# Side-chain replacements in a nanobody against a DUF5615 protein

Our target was a bacterial DUF5615 domain-containing protein, possibly a single domain of it. The site spanned helices, strands and loops, mixing hydrophobic patches with positively charged side chains.

The target sequence: MKALLDMPVSVVLLDVLRTYGYEGVHAYQIGKERAPDRELLEIARREERVIITADLDFPRLLVLSGAEKPGVILFRGGNYSDREMSRLLERVLEEVPPDILECSICVVDRKRIRITRLPVGHKSR

The starting nanobody: EVQLVESGGGVVQPGGSLRLSCAASGFTVDDYTMYWYRQAAGIERELIATIFDEDLKVYVDSVKGRFTISRDNSENTMYLQMNSLRAEDTGLYYCARDAGDLTGDKYWGQGTLVTVSS

Here is the predicted structure of the unmutated complex.
Amino acid sequence: MKALLDMPVSVVLLDVLRTYGYEGVHAYQIGKERAPDRELLEIARREERVIITADLDFPRLLVLSGAEKPGVILFRGGNYSDREMSRLLERVLEEVPPDILECSICVVDRKRIRITRLPVGHKSR
Amino acid sequence: EVQLVESGGGVVQPGGSLRLSCAASGFTVDDYTMYWYRQAAGIERELIATIFDEDLKVYVDSVKGRFTISRDNSENTMYLQMNSLRAEDTGLYYCARDAGDLTGDKYWGQGTLVTVSS
Repeated sequence: MKALLDMPVSVVLLDVLRTYGYEGVHAYQIGKERAPDRELLEIARREERVIITADLDFPRLLVLSGAEKPGVILFRGGNYSDREMSRLLERVLEEVPPDILECSICVVDRKRIRITRLPVGHKSR
Repeated sequence: EVQLVESGGGVVQPGGSLRLSCAASGFTVDDYTMYWYRQAAGIERELIATIFDEDLKVYVDSVKGRFTISRDNSENTMYLQMNSLRAEDTGLYYCARDAGDLTGDKYWGQGTLVTVSS
């Protein structure tokens, strides 16, 4: 699994990813600290990265576009310290296979992990 | 066993309001991402609203500002408040929940009919 961390998410999560054998980059490392969410989505889709974020706009954009990728890991439930974010991410990586994360919106807080399979707007026929 | 039962459809004039209900059994509504879809005659079902949690709701542009998705854990029920109804809102309204696997399949209710006409 490869990941893209957006600006509000701590860089310490890169170390968590490495522990699981996963690659990650942070938006500041690729000069995208001011990029709009749509641009980050396109970069993540093109490079086959899961977005790790606390920004509510990413799920909205994925639902509205009907996209099958990128996957998103979304932190919910408050302002987390670096240590708390690391523990939440570790829980996600332990509990959810990478092939599921790559095609899902994964919402995590202190209480639970919710998985929403992409495309969210998939038409039933 | 998972079941979803919609209710609250009916006939209403343009500009009117309706509240749809989706009563759930076999699971807790707050534990899953849930949806409202609608289907006009001769058209495929379209997603109109998604609720991830109380503070993360997504609406398609055609209903944004007029429709509100919500849920009540004490009644294990999801709602769709529909205001400022228009003729193009006429159709069958379905609630849905993800099946919880990689297939993208959903559990569906039976639908409730909304007719907006003078």

All structures here were modelled, so please take every effect on binding as a prediction rather than a measurement. Residues are numbered sequentially along each chain, without an antibody numbering scheme. Each candidate made one replacement in the parent, meaning the best design up to that point.

## Leu56 to Ser

My guess from the modelling was that Leu56 to Ser, in the binder's CDR2, weakened binding. The leucine had rested against the target's own Leu56 and Pro59. Serine kept the first contact and hydrogen-bonded to target Arg76, but lost Pro59, and contacts with target Arg112 and Thr116 dropped away elsewhere. A small polar group apparently could not make up for the lost hydrophobic surface, and the parent stayed.

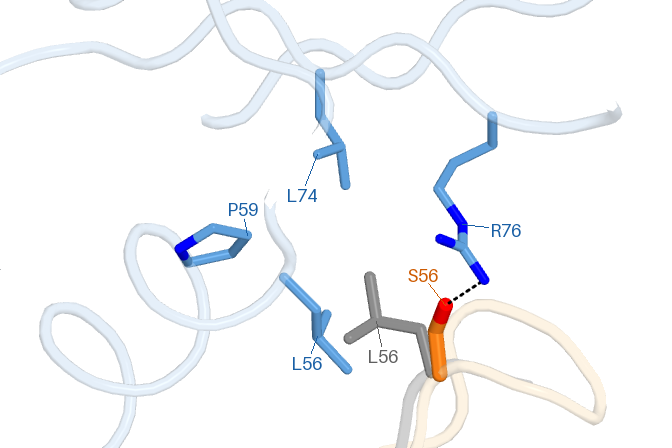
Leu56 to Ser near target Leu56, Pro59 and Arg76, with the old side chain gray, the new one orange and target residues blue. Here and below, any dashes link polar atoms that lie close in one sampled model; a bond that most other predictions lack is treated as absent in the text.

## Asp98 to Ile

The model's output for Asp98 to Ile, in CDR3, was severely impaired binding. The aspartate had only grazed target Ile115 and Thr116, yet with isoleucine the binder could not be placed reliably. Those light contacts did not explain so large a loss; perhaps the aspartate supported the loop's shape. Asp98 was kept.

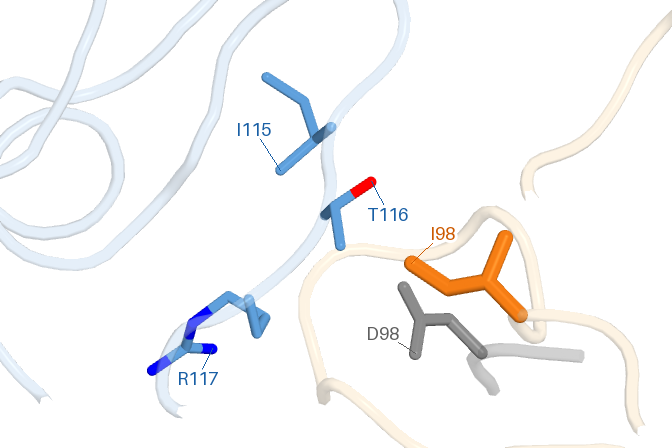
Asp98 to Ile beside target Ile115, Thr116 and Arg117.

## Leu56 to Trp

With Leu56 to Trp, predicted binding held about steady against the parent. Tryptophan preserved the contacts with target Leu56 and Pro59 and reached Leu74, Arg76 and Val107 too. Meanwhile, binder Asp30 and Thr33 lost polar contacts, which may have offset the broader packing. Leucine stayed.

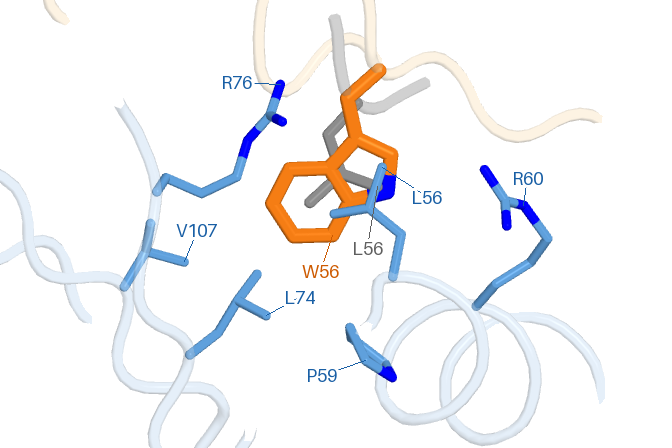
Leu56 to Trp among target Leu56, Pro59, Leu74, Arg76 and Val107.

## Phe52 to Ile

Phe52 to Ile, in CDR2, likely made the modelled binder neither tighter nor looser. The ring had lain against target Pro59, Val63, Ile105 and Thr116, whereas isoleucine retained only the backbone hydrogen bond to Arg114. Binder Asp55 gained a backbone hydrogen bond to target Arg60, but other contacts disappeared, including packing against target Val120. The contacts did not explain the even result, and the parent was unchanged.

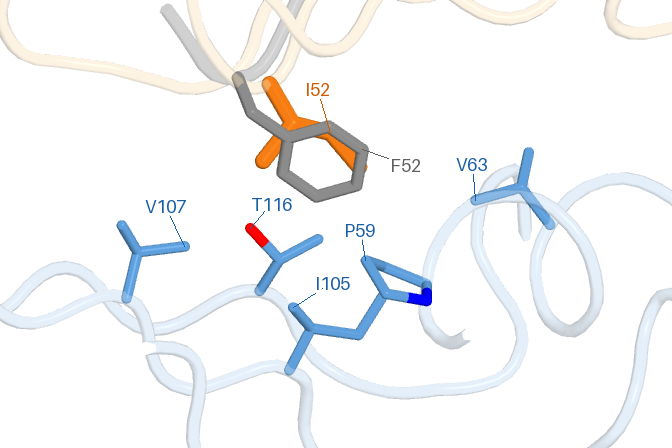
Phe52 to Ile facing target Pro59, Val63, Ile105 and Thr116.

## Asp55 to Tyr

It seemed from the prediction that Asp55 to Tyr, also in CDR2, favored binding. Aspartate had made only glancing contact with target Leu56 and Arg76, while tyrosine formed a backbone hydrogen bond to Arg60. Binder Asp31 also settled against target Arg112, although binder Asp30 and Thr33 lost polar contacts. Since the new bond involved backbone, I suspected better seating of the loop more than any grip by the ring. This candidate became the parent.

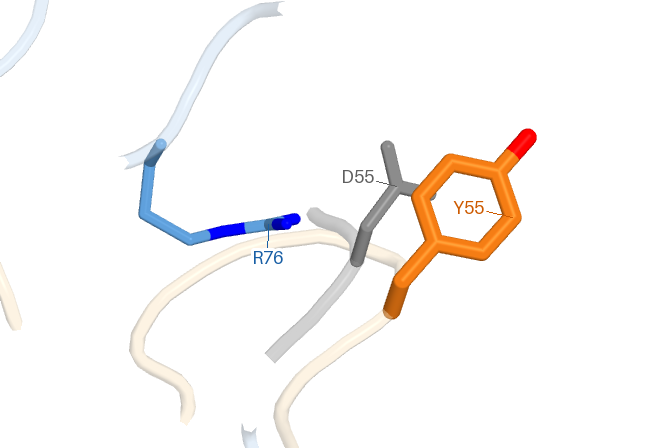
Asp55 to Tyr near target Arg76.

## Tyr35 to Met

Under Tyr35 to Met, in CDR1, computed binding was impaired. Tyrosine had leaned on target Val120, which methionine scarcely reached. Hydrogen bonds shifted as well: binder Asp30 and Thr33 gained them, while Tyr55 and Asp98 lost theirs. The rigid ring may have braced this region better than a flexible chain could. Tyr35 remained.

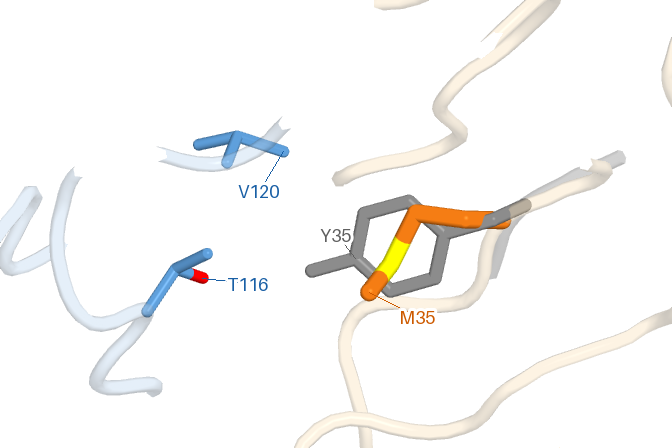
Tyr35 to Met beside target Thr116 and Val120.

## Asp31 to Glu

My reading of the model was that Asp31 to Glu, in CDR1, left binding essentially unchanged. Aspartate had made both close contact and a salt bridge with target Arg112; the longer glutamate merely brushed Arg112 and Arg114. Binder Thr33 regained its hydrogen bond to target Thr116, while binder Tyr55 lost its own. That salt bridge therefore looked dispensable, but the parent kept aspartate.

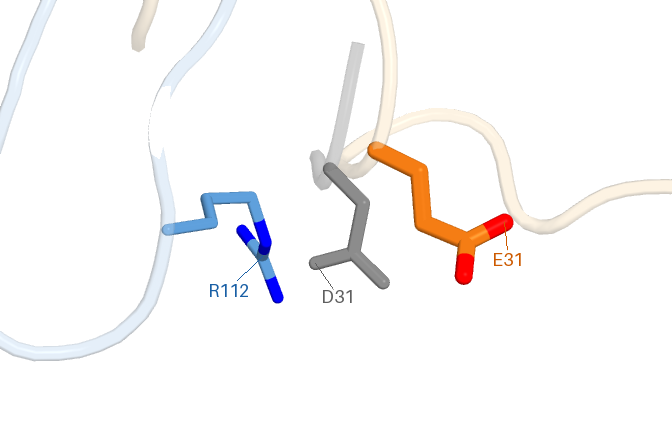
Asp31 to Glu next to target Arg112.

## Leu102 to Tyr

For Leu102 to Tyr, in CDR3, the model returned improved binding. In the parent, leucine touched target Pro97 and Ile115 and made a backbone hydrogen bond to Arg117. Tyrosine kept all of this and added target Ile100, while binder Thr33 recovered its bond to target Thr116. Fuller coverage of this hydrophobic patch was a plausible cause. Tyr102 was carried forward alongside Tyr55.

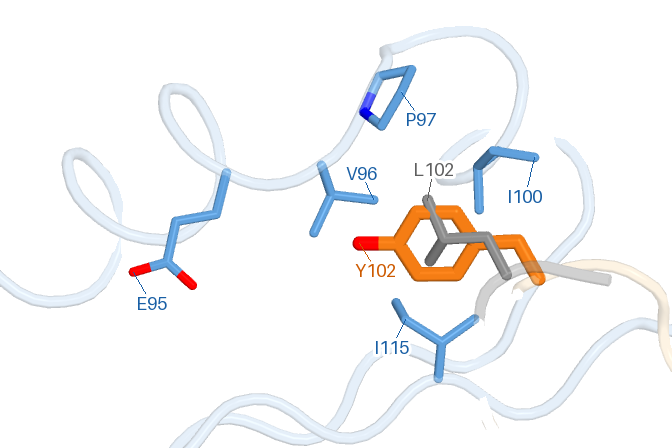
Leu102 to Tyr among target Glu95, Val96, Pro97, Ile100 and Ile115.

## Asp53 to Thr

With Asp53 to Thr, in CDR2, predicted binding deteriorated sharply. Aspartate had formed a salt bridge with target Arg76, while neutral threonine only skimmed Val107 and Arg114. New backbone hydrogen bonds from binder Asp30 and Asp31 to target Arg114 did not compensate. I inferred that this charge pair mattered far more than the one at binder position 31, and Asp53 stayed.

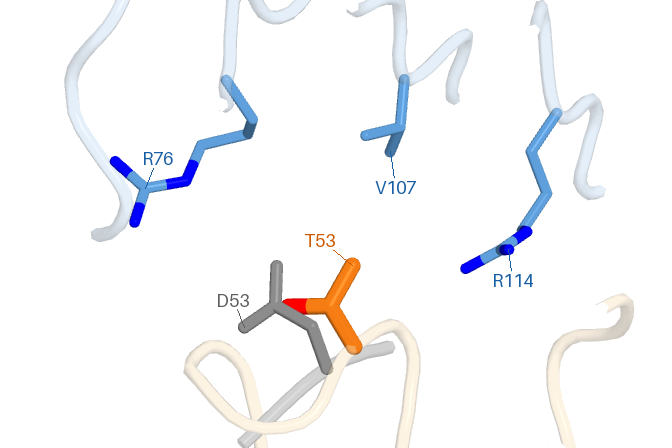
Asp53 to Thr near target Arg76, Val107 and Arg114.

## Tyr102 to Met

Tyr102 to Met was predicted to leave the binder about as tight as its parent. Methionine kept target Ile100, Ile115 and the backbone bond to Arg117, and touched Val96 rather than Pro97. Binder Gly104 gained a backbone hydrogen bond to target Ser124. Hydrophobic reach thus seemed more important here than an aromatic ring. The parent retained tyrosine.

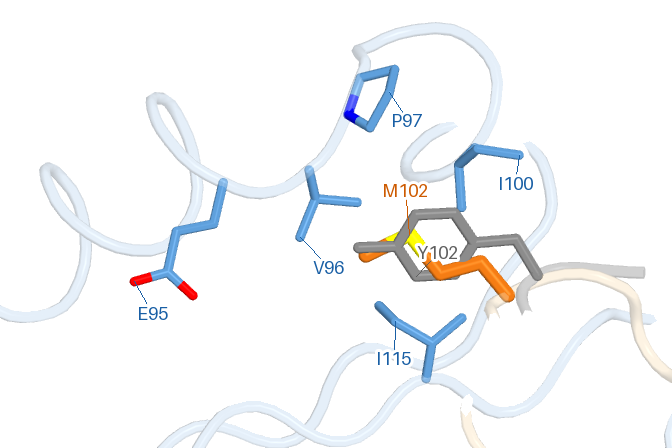
Tyr102 to Met among target Val96, Pro97, Ile100 and Ile115.

## Gly104 to Arg

Gly104 to Arg, in CDR3, appeared favorable to binding in the model. Glycine had hardly met target Arg117. Arginine lay along target Arg117 and His122 and hydrogen-bonded to the backbone of Leu118. You might expect two nearby arginines to repel, but the added contact apparently outweighed that cost. This candidate became the parent.

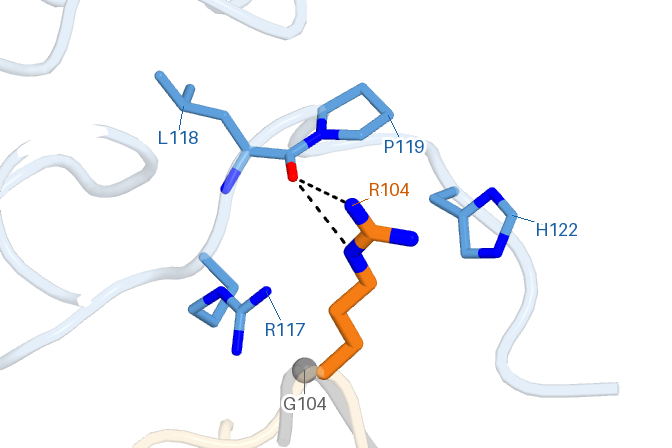
Gly104 to Arg beside target Arg117, Leu118 and His122.

## Phe52 to Ile

Under Phe52 to Ile, now made in the updated parent, predicted binding was impaired. The ring's contacts with target Val63 and Ile105 vanished, leaving the backbone bond to Arg114. Earlier, this replacement had been neutral and had come with a new hydrogen bond at binder position 55. This time nothing was gained elsewhere, which may explain why the same replacement fared differently. Phe52 stayed.

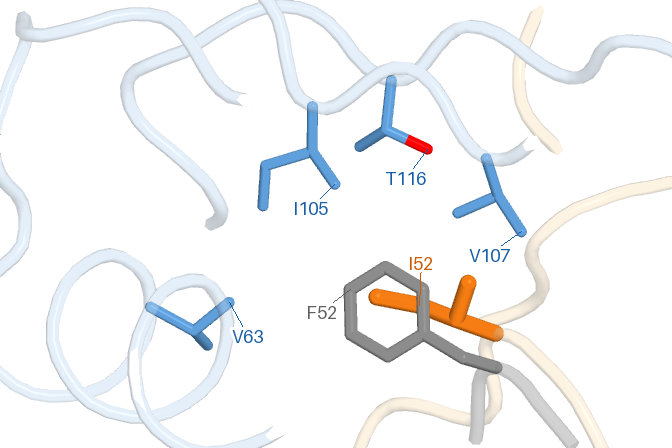
Phe52 to Ile facing target Val63, Ile105, Val107 and Thr116.

## Asp105 to Asn

My guess from the computation was that Asp105 to Asn, in CDR3, made little difference to binding. Aspartate had only a faint contact with target Ser124, and asparagine had no persistent partner. The charge seemed unimportant at this edge of the interface, and the replacement was not adopted.

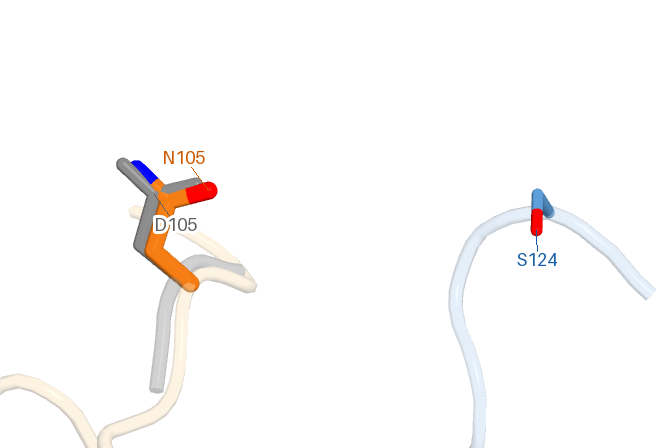
Asp105 to Asn near target Ser124.

## Thr103 to Trp

The model's verdict on Thr103 to Trp, in CDR3, was greatly impaired binding. Threonine had just grazed target Arg117, and tryptophan found no lasting contact. Its neighbors suffered: binder Tyr102 lost a hydrogen bond to the backbone of target Glu95, and binder Arg104 lost its packing against target Arg117. The bulky ring probably disturbed the loop, and threonine remained.

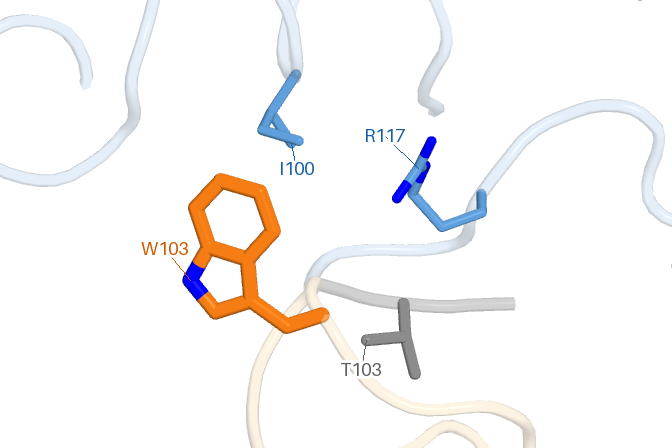
Thr103 to Trp near target Ile100 and Arg117.

## Leu56 to Asp

With Leu56 to Asp, computed binding fell far below the parent's. Leucine had covered target Leu56, Pro59 and Arg60, and aspartate kept only the first. It formed a salt bridge with target Arg76, but binder Asp53 lost its bridge to that same residue. The new acid seemed both to sacrifice packing and to compete with an existing charge pair. Leucine was kept.

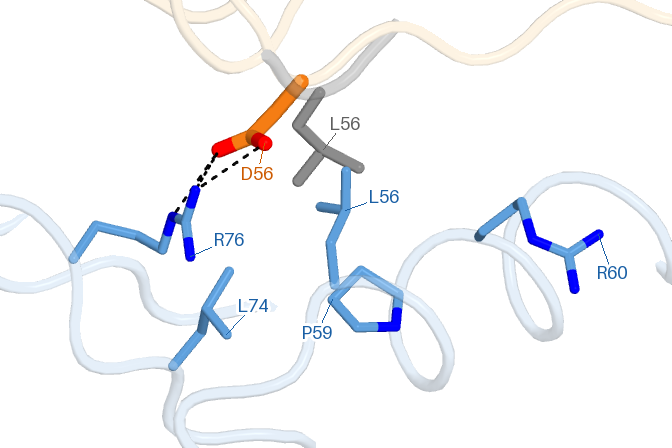
Leu56 to Asp among target Leu56, Pro59, Arg60 and Arg76.

## Arg104 to Val

Arg104 to Val likely left the binder neither tighter nor looser, according to the model. Valine still met target Arg117 and His122, giving up the bond to Leu118 but also removing the like-charge pairing. Binder Tyr37 and Lys106 gained hydrogen bonds to the backbone of target His122. This suggested that packing, rather than positive charge, was the advantage over glycine. The parent kept arginine.

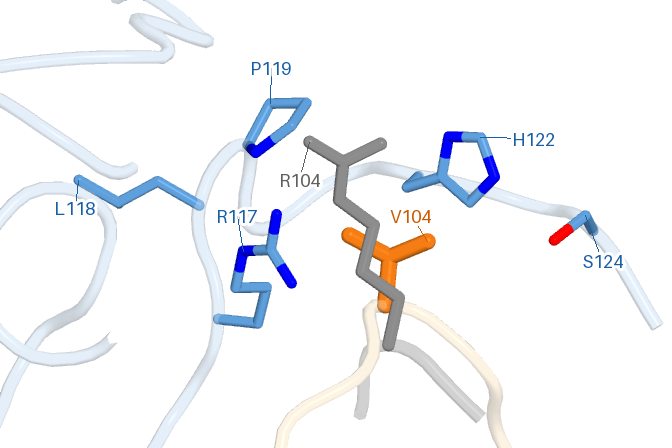
Arg104 to Val beside target Arg117, Leu118 and His122.

## Asp55 to Tyr, Leu102 to Tyr and Gly104 to Arg together

The best design overall carried these three replacements. Its predicted binding was far better than the starting nanobody's, and its interface was modelled with confidence.

Its sequence: EVQLVESGGGVVQPGGSLRLSCAASGFTVDDYTMYWYRQAAGIERELIATIFDEYLKVYVDSVKGRFTISRDNSENTMYLQMNSLRAEDTGLYYCARDAGDYTRDKYWGQGTLVTVSS

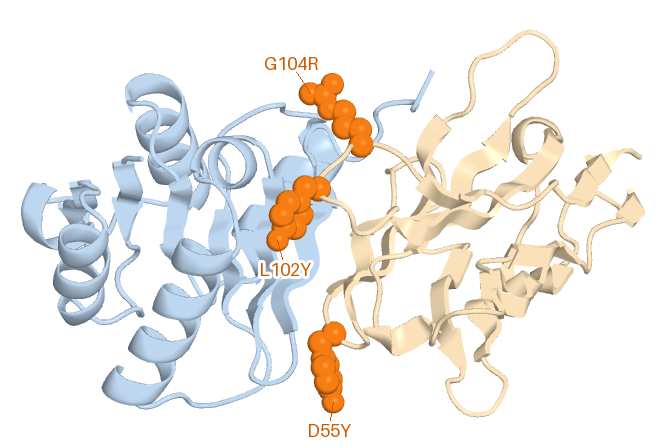
The whole complex, with the target pale blue, the binder pale orange, and binder Tyr55, Tyr102 and Arg104 as orange spheres.

So what did this target want from a binder? In CDR2, the predictions favored aspartate at 53 opposite target Arg76, a sizable hydrophobic residue at 56, tyrosine at 55 and, in the later parent, phenylalanine at 52. In CDR1, they preferred tyrosine to methionine at 35. In CDR3, they favored tyrosine or methionine at 102 over target Ile100 and Ile115, and a side chain at 104 able to rest against target Arg117 and His122. Binder Glu44, Leu47 and Val58 also lined the interface but were never varied.

The predictions tolerated conservative replacements at binder positions 31 and 105. They argued against removing the acid at 53, placing a small polar or acidic residue at 56, and putting isoleucine at 98 or tryptophan at 103, where even lightly contacting residues appeared to support the loop.